Designing a minibinder against an RNA-binding S4 domain-containing protein

An arginine on a helix of the target, an RNA-binding S4 domain-containing protein, stood out in a site of helices and loops rich in basic side chains. Facing it was a 79-residue minibinder with two helices.

Target sequence: MEAGSSIRVDSWIWAVRLIKSRSLATAACRAGHVRVNGDKVKAAHAVRVGDEVRLRTPDAERIVVVTRILAKRVSATVAAESMTDNTPPPPAREDVPFVPIRDRGAGRPTKRERRDIEKLRGH

Starting binder: DEEVIRELQRLIDRLQRIESRLENAVDSVVALMERMGFEERRLMRIKRRLLRPIFFIDDIVDELYKLKERKEAELAAAQ

Co-folded model of the target and the binder:
Amino acid sequence: MEAGSSIRVDSWIWAVRLIKSRSLATAACRAGHVRVNGDKVKAAHAVRVGDEVRLRTPDAERIVVVTRILAKRVSATVAAESMTDNTPPPPAREDVPFVPIRDRGAGRPTKRERRDIEKLRGH
Amino acid sequence: DEEVIRELQRLIDRLQRIESRLENAVDSVVALMERMGFEERRLMRIKRRLLRPIFFIDDIVDELYKLKERKEAELAAAQ
């Protein structure tokens, strides 16, 4: 048990790979994109095991509970072990996202395929 | 083997130290430009460009972690 252990929230979200750099983590806090236990917090705010951290990015909002305090950036595997991820899954509706989803060879990702371009080219 | 796993970790640590020093330098450059009165929008654009080498190093560290964990799994399976 790491009783009394805490670390700055900006350091922690970087350490568990929720964000790509320390600088971006600090900026996210300053921009009001980080909440701890429901409250917007400053970058230096201390987090402890059991705290809920929410990080809003342009792509998504991540909702995690701290399960381990880390002082340095770890692997994706160790990061996953250091938090409980309560982020809701993305919407399942196919007509919502604008970002194309590309699969390997089986996918037909272009608008031209939707316009029957494959049929025109000699099926 | 265990020696390769230890070497991978040493390389990761080394790259992360370089990454940290680069982040500190970027912060210093941006802070100086801010004191010189550069517009916030321009500062953010410049900062994003300066962070690109850091992201590249982090991507390499990511791949090294994947290699290390794969090797660890191979050793555990051979037991």
């Amino acid at each position: 048990m790491e009783a009394g252990s805490s670390i700055r929230v900006d350091s922690w979200i970087w350490a568990v790979r929720l964000i790509k750099s320390r600088s971006l983590a600090t900026a996210a806090c300053r921009a009001g994109h980080v909440r701890v236990n429901g409250d917007k917090v400053k970058a230096a705010h201390a987090v402890r095991v059991g705290d809920e951290v929410r990080l809003r990015t342009p792509d998504a909002e991540r909702i995690v509970v701290v399960t381990r305090i880390l002082a340095k950036r770890v692997s994706a595997t160790v990061a996953a072990e250091s938090m409980t991820d309560n982020t809701p899954p993305p919407p399942a509706r196919e007509d919502v996202p604008f970002v194309p989803i590309r699969d390997r060879g089986a996918g037909r990702p272009t608008k031209r395929e939707r316009r029957d371009i494959e049929k025109l080219r000699g099926h | 083997d265990e020696e390769v796993i230890r070497e991978l970790q040493r390389l990761i640590d080394r790259l992360q130290r370089i990454e940290s020093r680069l982040e500190n330098a970027v912060d210093s450059v941006v802070a100086l430009m801010e004191r010189m009165g550069f517009e916030e929008r321009r500062l953010m654009r410049i900062k994003r460009r300066l962070l690109r080498p850091i992201f590249f190093i982090d991507d390499i560290v990511d791949e090294l972690y994947k290699l290390k964990e794969r090797k660890e799994a191979e050793l555990a399976a051979a037991q």

All structures and binding changes here were predicted by a computational model, and none was observed experimentally. Each variant was made by mutating the best binder so far, called the parent sequence.

The first variant changed aspartate 13 to asparagine, glutamate 19 to aspartate, glutamate 23 to lysine and aspartate 62 to leucine. Binder Glu23 had hydrogen-bonded to the backbone of target Arg22 and Ser23, and binder Asp62 had paired with target Arg17. The predicted consequence for complex formation was a large loss. No reliable pose emerged, perhaps because lysine cannot accept hydrogen bonds as glutamate does.

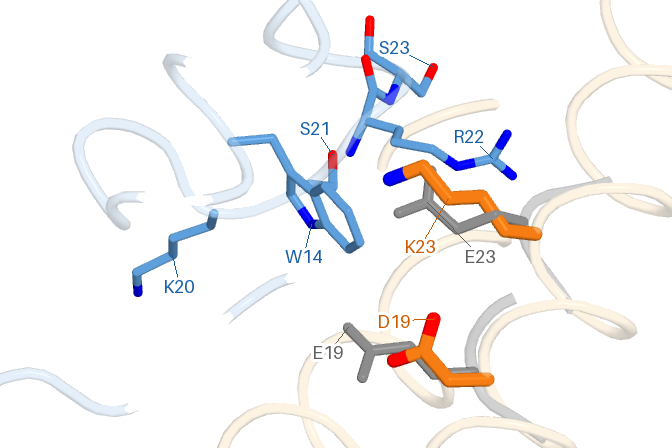
Glutamate 23 to lysine and glutamate 19 to aspartate on the parent pose near target Trp14, Arg22 and Ser23, with old side chains gray, new ones orange and target residues blue. Dashes in these pictures mark polar contacts in a single prediction; some don't hold up in repeat predictions, and the text doesn't count them.

Next came serine 20 to aspartate, asparagine 24 to aspartate, aspartate 27 to methionine and tyrosine 65 to phenylalanine. In that order, the old residues had grazed target Arg22, hydrogen-bonded to it, grazed target Ser23, and rested against target Val74 and Ser75. Once these mutations were made, the modelled interaction was strengthened, and this became the parent sequence. Both new aspartates formed salt bridges with target Arg22, methionine lay against target Ser23, and phenylalanine kept the ring's contacts. Charge pairing plausibly helped, though no mutation was tested alone.

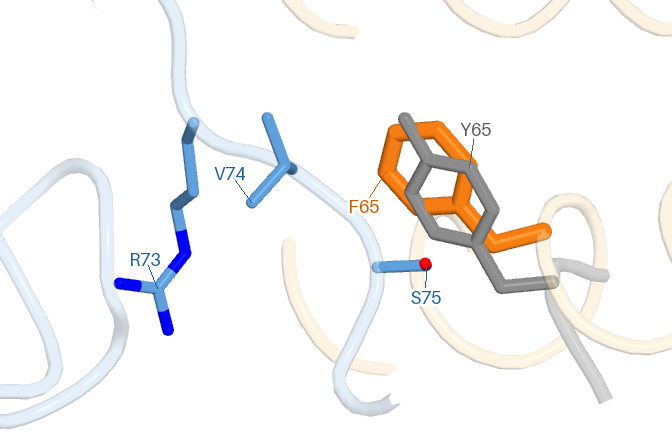
Tyrosine 65 to phenylalanine beside target Val74 and Ser75.

Aspartate 20 to asparagine accompanied alanine 31 to glutamate, leucine 67 to isoleucine and lysine 71 to alanine. Only the aspartate had engaged the target, at Arg22. The substitutions were about neutral for predicted affinity and were not kept. Asparagine lost the salt bridge but retained a backbone hydrogen bond, suggesting that the charge was dispensable in this setting.

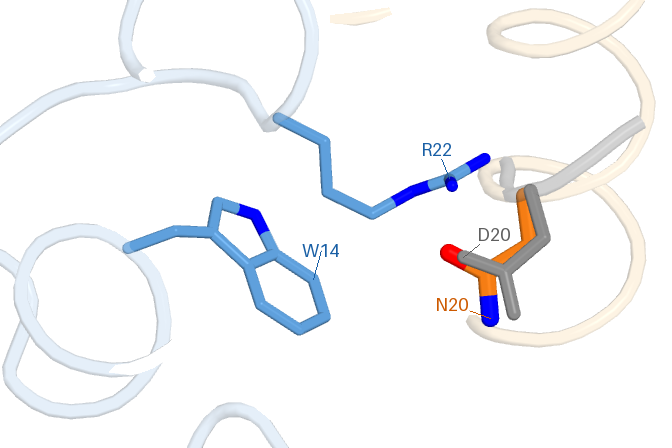
Aspartate 20 to asparagine near target Trp14 and Arg22.

Another variant combined isoleucine 54 to proline, aspartate 58 to glutamine, aspartate 59 to tryptophan and glutamate 69 to glutamine. The aspartates had paired with target Arg73 and Lys20 respectively, and the glutamate had hydrogen-bonded to target Ser75 and Thr77. The computed result was a heavy loss of binding. The binder could not be placed confidently, possibly because proline disturbed its second helix as three acids disappeared.

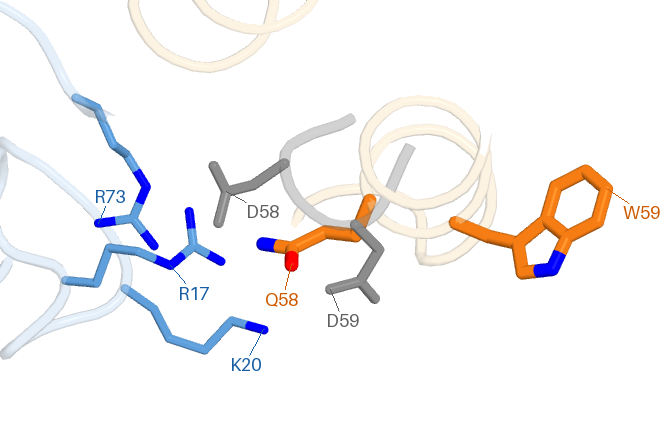
Aspartate 58 to glutamine and aspartate 59 to tryptophan on the parent pose near target Lys20 and Arg73.

Aspartate 13 to tyrosine, phenylalanine 55 to threonine, phenylalanine 65 to glutamine and glutamate 69 to serine followed. Binder Asp13 had paired with target Lys72, binder Phe55 had covered target Lys20 and Leu24, and the others had met the target around Ser75. With these changes, the predicted interaction was badly undermined. No dependable complex was found, and removing both rings probably cost nonpolar burial.

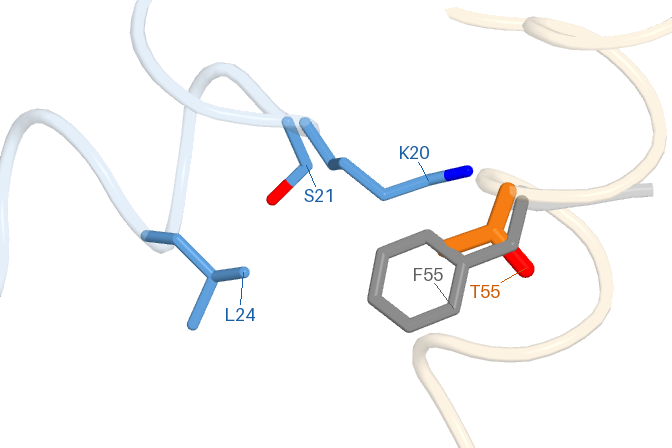
Phenylalanine 55 to threonine on the parent pose near target Lys20 and Leu24.

Methionine 27 to arginine came with aspartate 58 to proline, aspartate 62 to proline and glutamate 69 to lysine. The originals had touched target Ser23, Arg73, Arg17, and Ser75 with Thr77, respectively. The substitutions sharply reduced predicted affinity, leaving the pose uncertain. Two prolines within a helix and added positive charge facing a basic site were both likely liabilities.

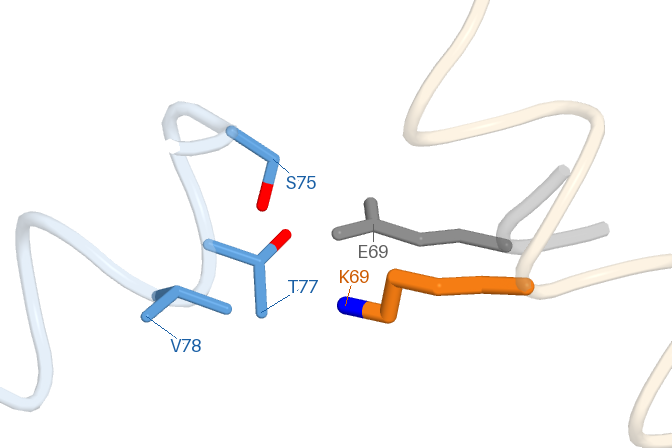
Glutamate 69 to lysine on the parent pose near target Ser75 and Thr77.

The next set was glutamate 23 to aspartate, aspartate 24 to glutamate, aspartate 59 to glutamate and phenylalanine 65 to valine. The acids had engaged the target from Lys20 to Ser23, and the ring had covered target Val74 and Ser75. For modelled complex formation, this meant a large loss, with no trustworthy pose. Charge was unchanged, so side-chain reach and shape presumably mattered.

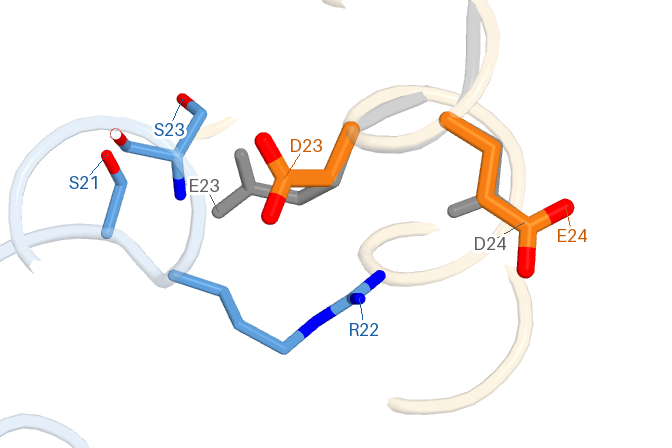
Glutamate 23 to aspartate and aspartate 24 to glutamate on the parent pose near target Arg22 and Ser23.

Methionine 44 to glutamate, lysine 47 to arginine and valine 61 to threonine were tried together. Only the lysine had reached the target, brushing Ala27. After these mutations, the computed interaction was stronger, and all three entered the parent sequence. Arginine lightly touched target Ser23, Leu24 and Ala27, while the others made no lasting contact. Such faint contacts did not readily explain the gain.

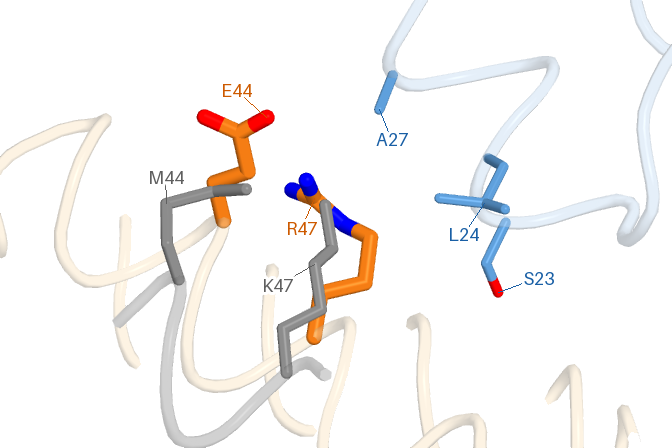
Lysine 47 to arginine and methionine 44 to glutamate, with target Ser23, Leu24 and Ala27.

Leucine 51 to threonine, phenylalanine 55 to aspartate and phenylalanine 65 to threonine came next. The first two positions had shared target Leu24, and the third had lain over target Val74. The substitutions greatly lowered expected affinity. No convincing pose remained, consistent with these patches needing nonpolar partners.

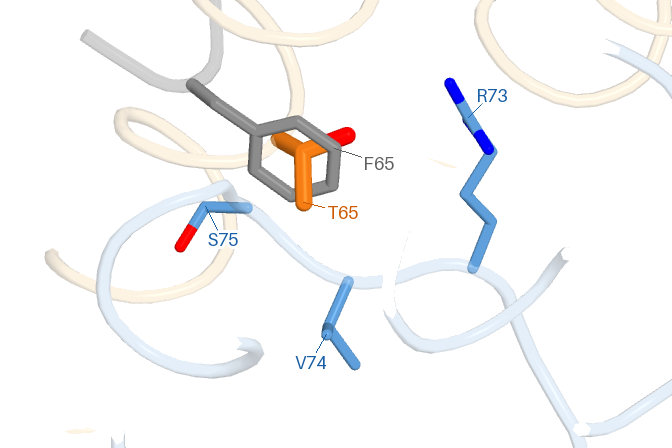
Phenylalanine 65 to threonine beside target Val74 and Ser75.

A further variant carried aspartate 20 to glutamate, aspartate 58 to serine, phenylalanine 65 to valine and glutamate 69 to aspartate. The first position had paired with target Arg22, and the rest had lined the target between Arg73 and Thr77. The predicted effect on complex formation was a steep loss. Placement was unreliable, perhaps because three shortened side chains no longer reached that stretch.

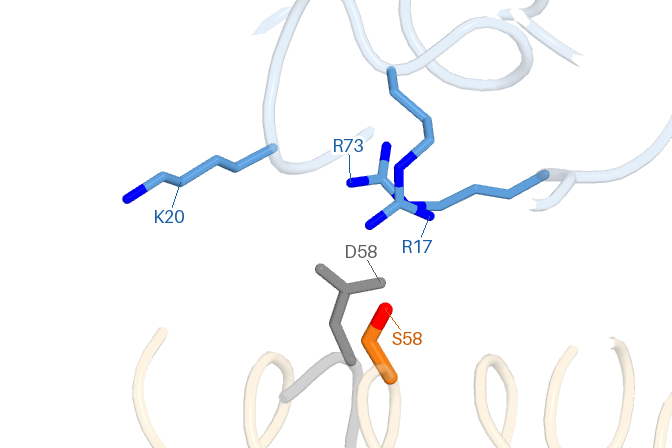
Aspartate 58 to serine near target Arg17 and Arg73.

Glutamine 16 to arginine joined glutamate 34 to isoleucine, leucine 51 to phenylalanine and phenylalanine 65 to asparagine. Their respective target partners had included the Arg73 backbone, Arg30, Leu24 and Val74. Once they were replaced, the modelled interaction was severely weakened, and no clear pose was obtained. An arginine facing a basic loop and the missing ring at binder position 65 were plausible causes.

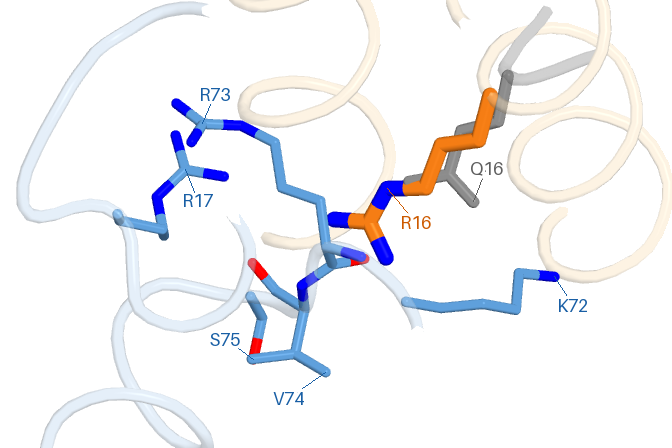
Glutamine 16 to arginine on the parent pose near target Lys72 and Arg73.

Valine 29 to threonine, isoleucine 57 to leucine and glutamate 63 to arginine altered residues with no persistent target contact. Predicted affinity was essentially unchanged, and the parent sequence stayed. The new residues also remained off the interface, although binder Asp59 lost its salt bridge to target Lys20 and binder Asp62 settled against target Arg17.

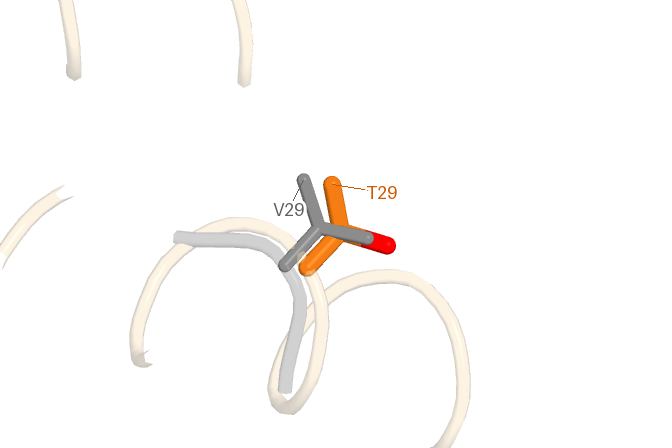
Valine 29 to threonine, with no target residue close enough to draw.

Glutamate 39 to serine, isoleucine 54 to valine, aspartate 62 to alanine and glutamate 63 to arginine followed. The isoleucine had grazed target Ser21, the aspartate had paired with target Arg17, and neither glutamate had a regular partner. The computed consequence for binding was a gain, making this the parent sequence. Alanine only skimmed target Arg17, but binder Asp58 now bridged both that residue and target Arg73, and binder Leu51 gained contact with target Ser21. Smaller side chains may have allowed a closer fit.

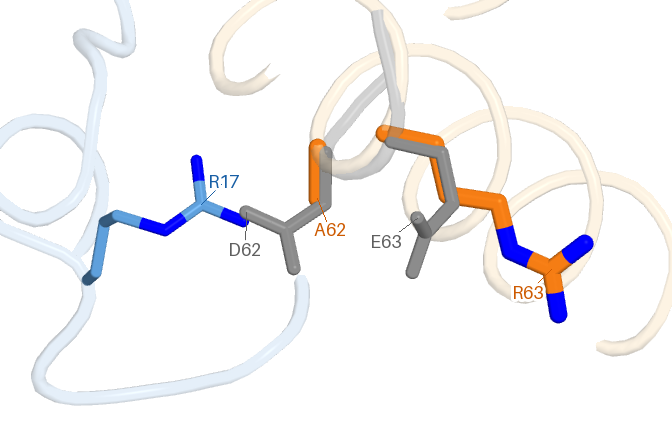
Aspartate 62 to alanine and glutamate 63 to arginine, with target Arg17.

Glutamate 19 to lysine, aspartate 58 to glutamate and glutamate 69 to arginine were then combined. The first had brushed target Trp14, the second had bridged target Arg17 and Arg73, and the third had bonded to target Ser75 and Thr77. With these in place, the predicted interaction was greatly undermined and the pose unresolved. Two acid-to-base swaps probably suited this positive surface poorly.

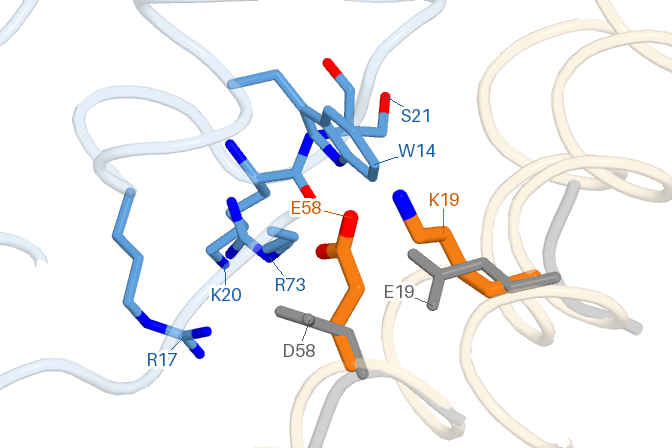
Aspartate 58 to glutamate and glutamate 19 to lysine on the parent pose near target Trp14, Arg17 and Arg73.

Glutamine 16 to phenylalanine came with valine 54 to leucine and glutamate 69 to leucine. The glutamine had bonded to the backbone of target Arg73, the valine had grazed target Ser21, and the glutamate had held target Ser75 and Thr77. The substitutions cut modelled affinity drastically. No credible pose appeared, perhaps because hydrocarbon side chains could not replace those hydrogen bonds.

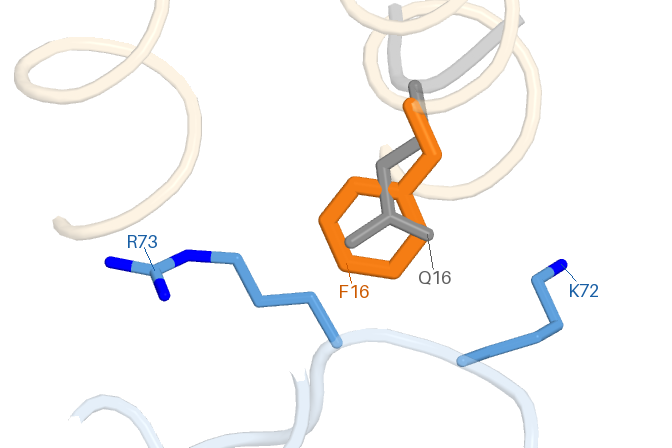
Glutamine 16 to phenylalanine on the parent pose near target Lys72 and Arg73.

Next were aspartate 13 to isoleucine, aspartate 20 to alanine, phenylalanine 55 to tyrosine and phenylalanine 65 to leucine. The acids had paired with target Lys72 and Arg22, and the rings had covered the patches at target Leu24 and Val74. The expected result for complex formation was a major loss, without a well-defined pose. Missing salt bridges and altered packing could both have contributed.

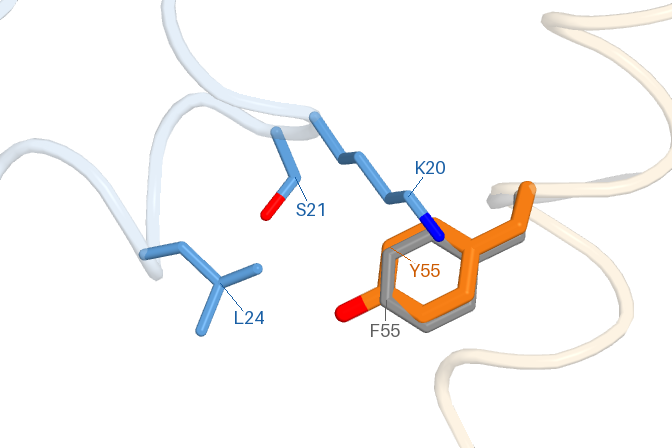
Phenylalanine 55 to tyrosine beside target Lys20 and Leu24.

Aspartate 20 to histidine, glutamate 23 to aspartate, methionine 27 to leucine and valine 29 to isoleucine made another variant. The first three positions had all touched target Arg22. After these changes, the computed interaction was weaker. Histidine lay against target Trp14 but lacked the salt bridge, leucine rested only on target Ser23, and binder Asp23 kept the hydrogen bonds while pairing with target Arg22. The new contacts apparently did not repay those lost.

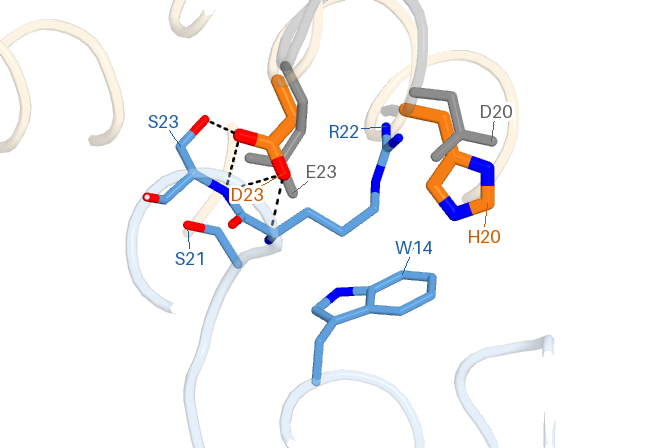
Glutamate 23 to aspartate and aspartate 20 to histidine near target Trp14, Arg22 and Ser23.

Aspartate 20 to asparagine returned, now with leucine 32 to isoleucine and arginine 47 to lysine. The aspartate had paired with target Arg22, the leucine had no stable contact, and the arginine had come to rest on target Ala27. The substitutions strongly reduced predicted affinity. Asparagine still hydrogen-bonded to target Arg22, but lysine only brushed the target, and binder Glu23, Met27 and Leu51 each lost some packing. Since asparagine had been tolerated earlier, the other mutations or the changed background probably contributed.

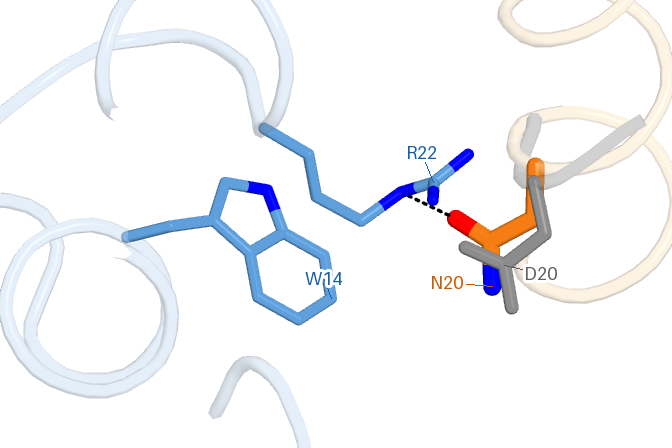
Aspartate 20 to asparagine beside target Trp14 and Arg22.

Aspartate 20 to glycine accompanied threonine 61 to valine and phenylalanine 65 to tryptophan. The aspartate had held target Arg22, the threonine had no regular partner, and the ring had covered target Val74 and Ser75. The modelled consequence for binding was a loss. Glycine kept only the backbone hydrogen bond, tryptophan lay on target Ser75 alone, and binder Asp13 lost its bridge to target Lys72. A more flexible helix and an oversized ring were possible reasons.

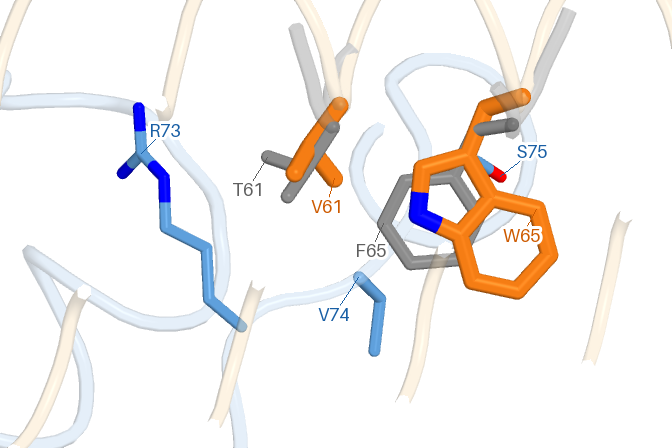
Phenylalanine 65 to tryptophan and threonine 61 to valine, with target Arg73, Val74 and Ser75.

The best design was therefore the variant that introduced binder Ser39, Val54, Ala62 and Arg63, having inherited Asp20, Asp24, Met27 and Phe65, then Glu44, Arg47 and Thr61. It was predicted to bind far better than the starting design, with a confidently modelled interface.

Final binder: DEEVIRELQRLIDRLQRIEDRLEDAVMSVVALMERMGFSERRLERIRRRLLRPVFFIDDITARLFKLKERKEAELAAAQ

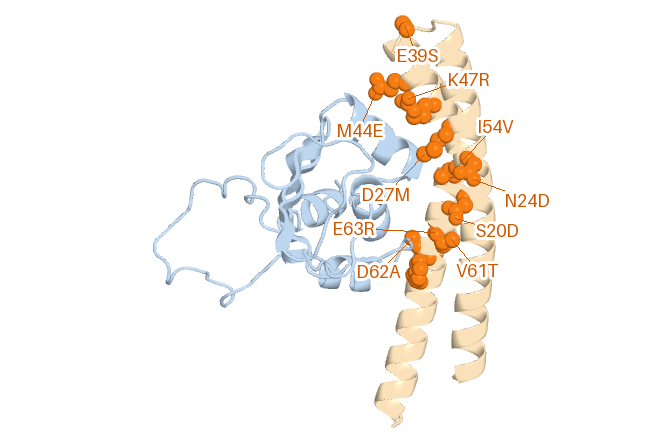
The whole final complex, with the target pale blue, the binder pale orange and side chains that differ from the start as orange spheres.

Overall, the predictions favored well-placed acids against the target's basic residues: binder Asp20 and Asp24 at target Arg22, binder Asp13 at target Lys72, and binder Asp58 between target Arg17 and Arg73. Not every acid was needed, as binder Ala62 showed. The favored design also kept hydrogen-bonding side chains, with binder Glu23 at the backbone of target Arg22 and Ser23, binder Gln16 at the backbone of target Arg73, and binder Glu69 at target Ser75 and Thr77.

For packing, the predictions favored binder Leu51 and Phe55 around target Leu24, binder Met27 over target Arg22 and Ser23, and binder Phe65 on target Val74 and Ser75, with binder Arg47 and Arg48 resting on target Ala27 and Leu24. Because mutations always came in groups, each preference remained an inference. The predictions disfavored variants that put proline within a helix, turned interface acids into bases, replaced hydrogen-bonding side chains with hydrocarbons at binder positions 16 and 69, or traded the rings at binder positions 55 and 65 for small or polar residues.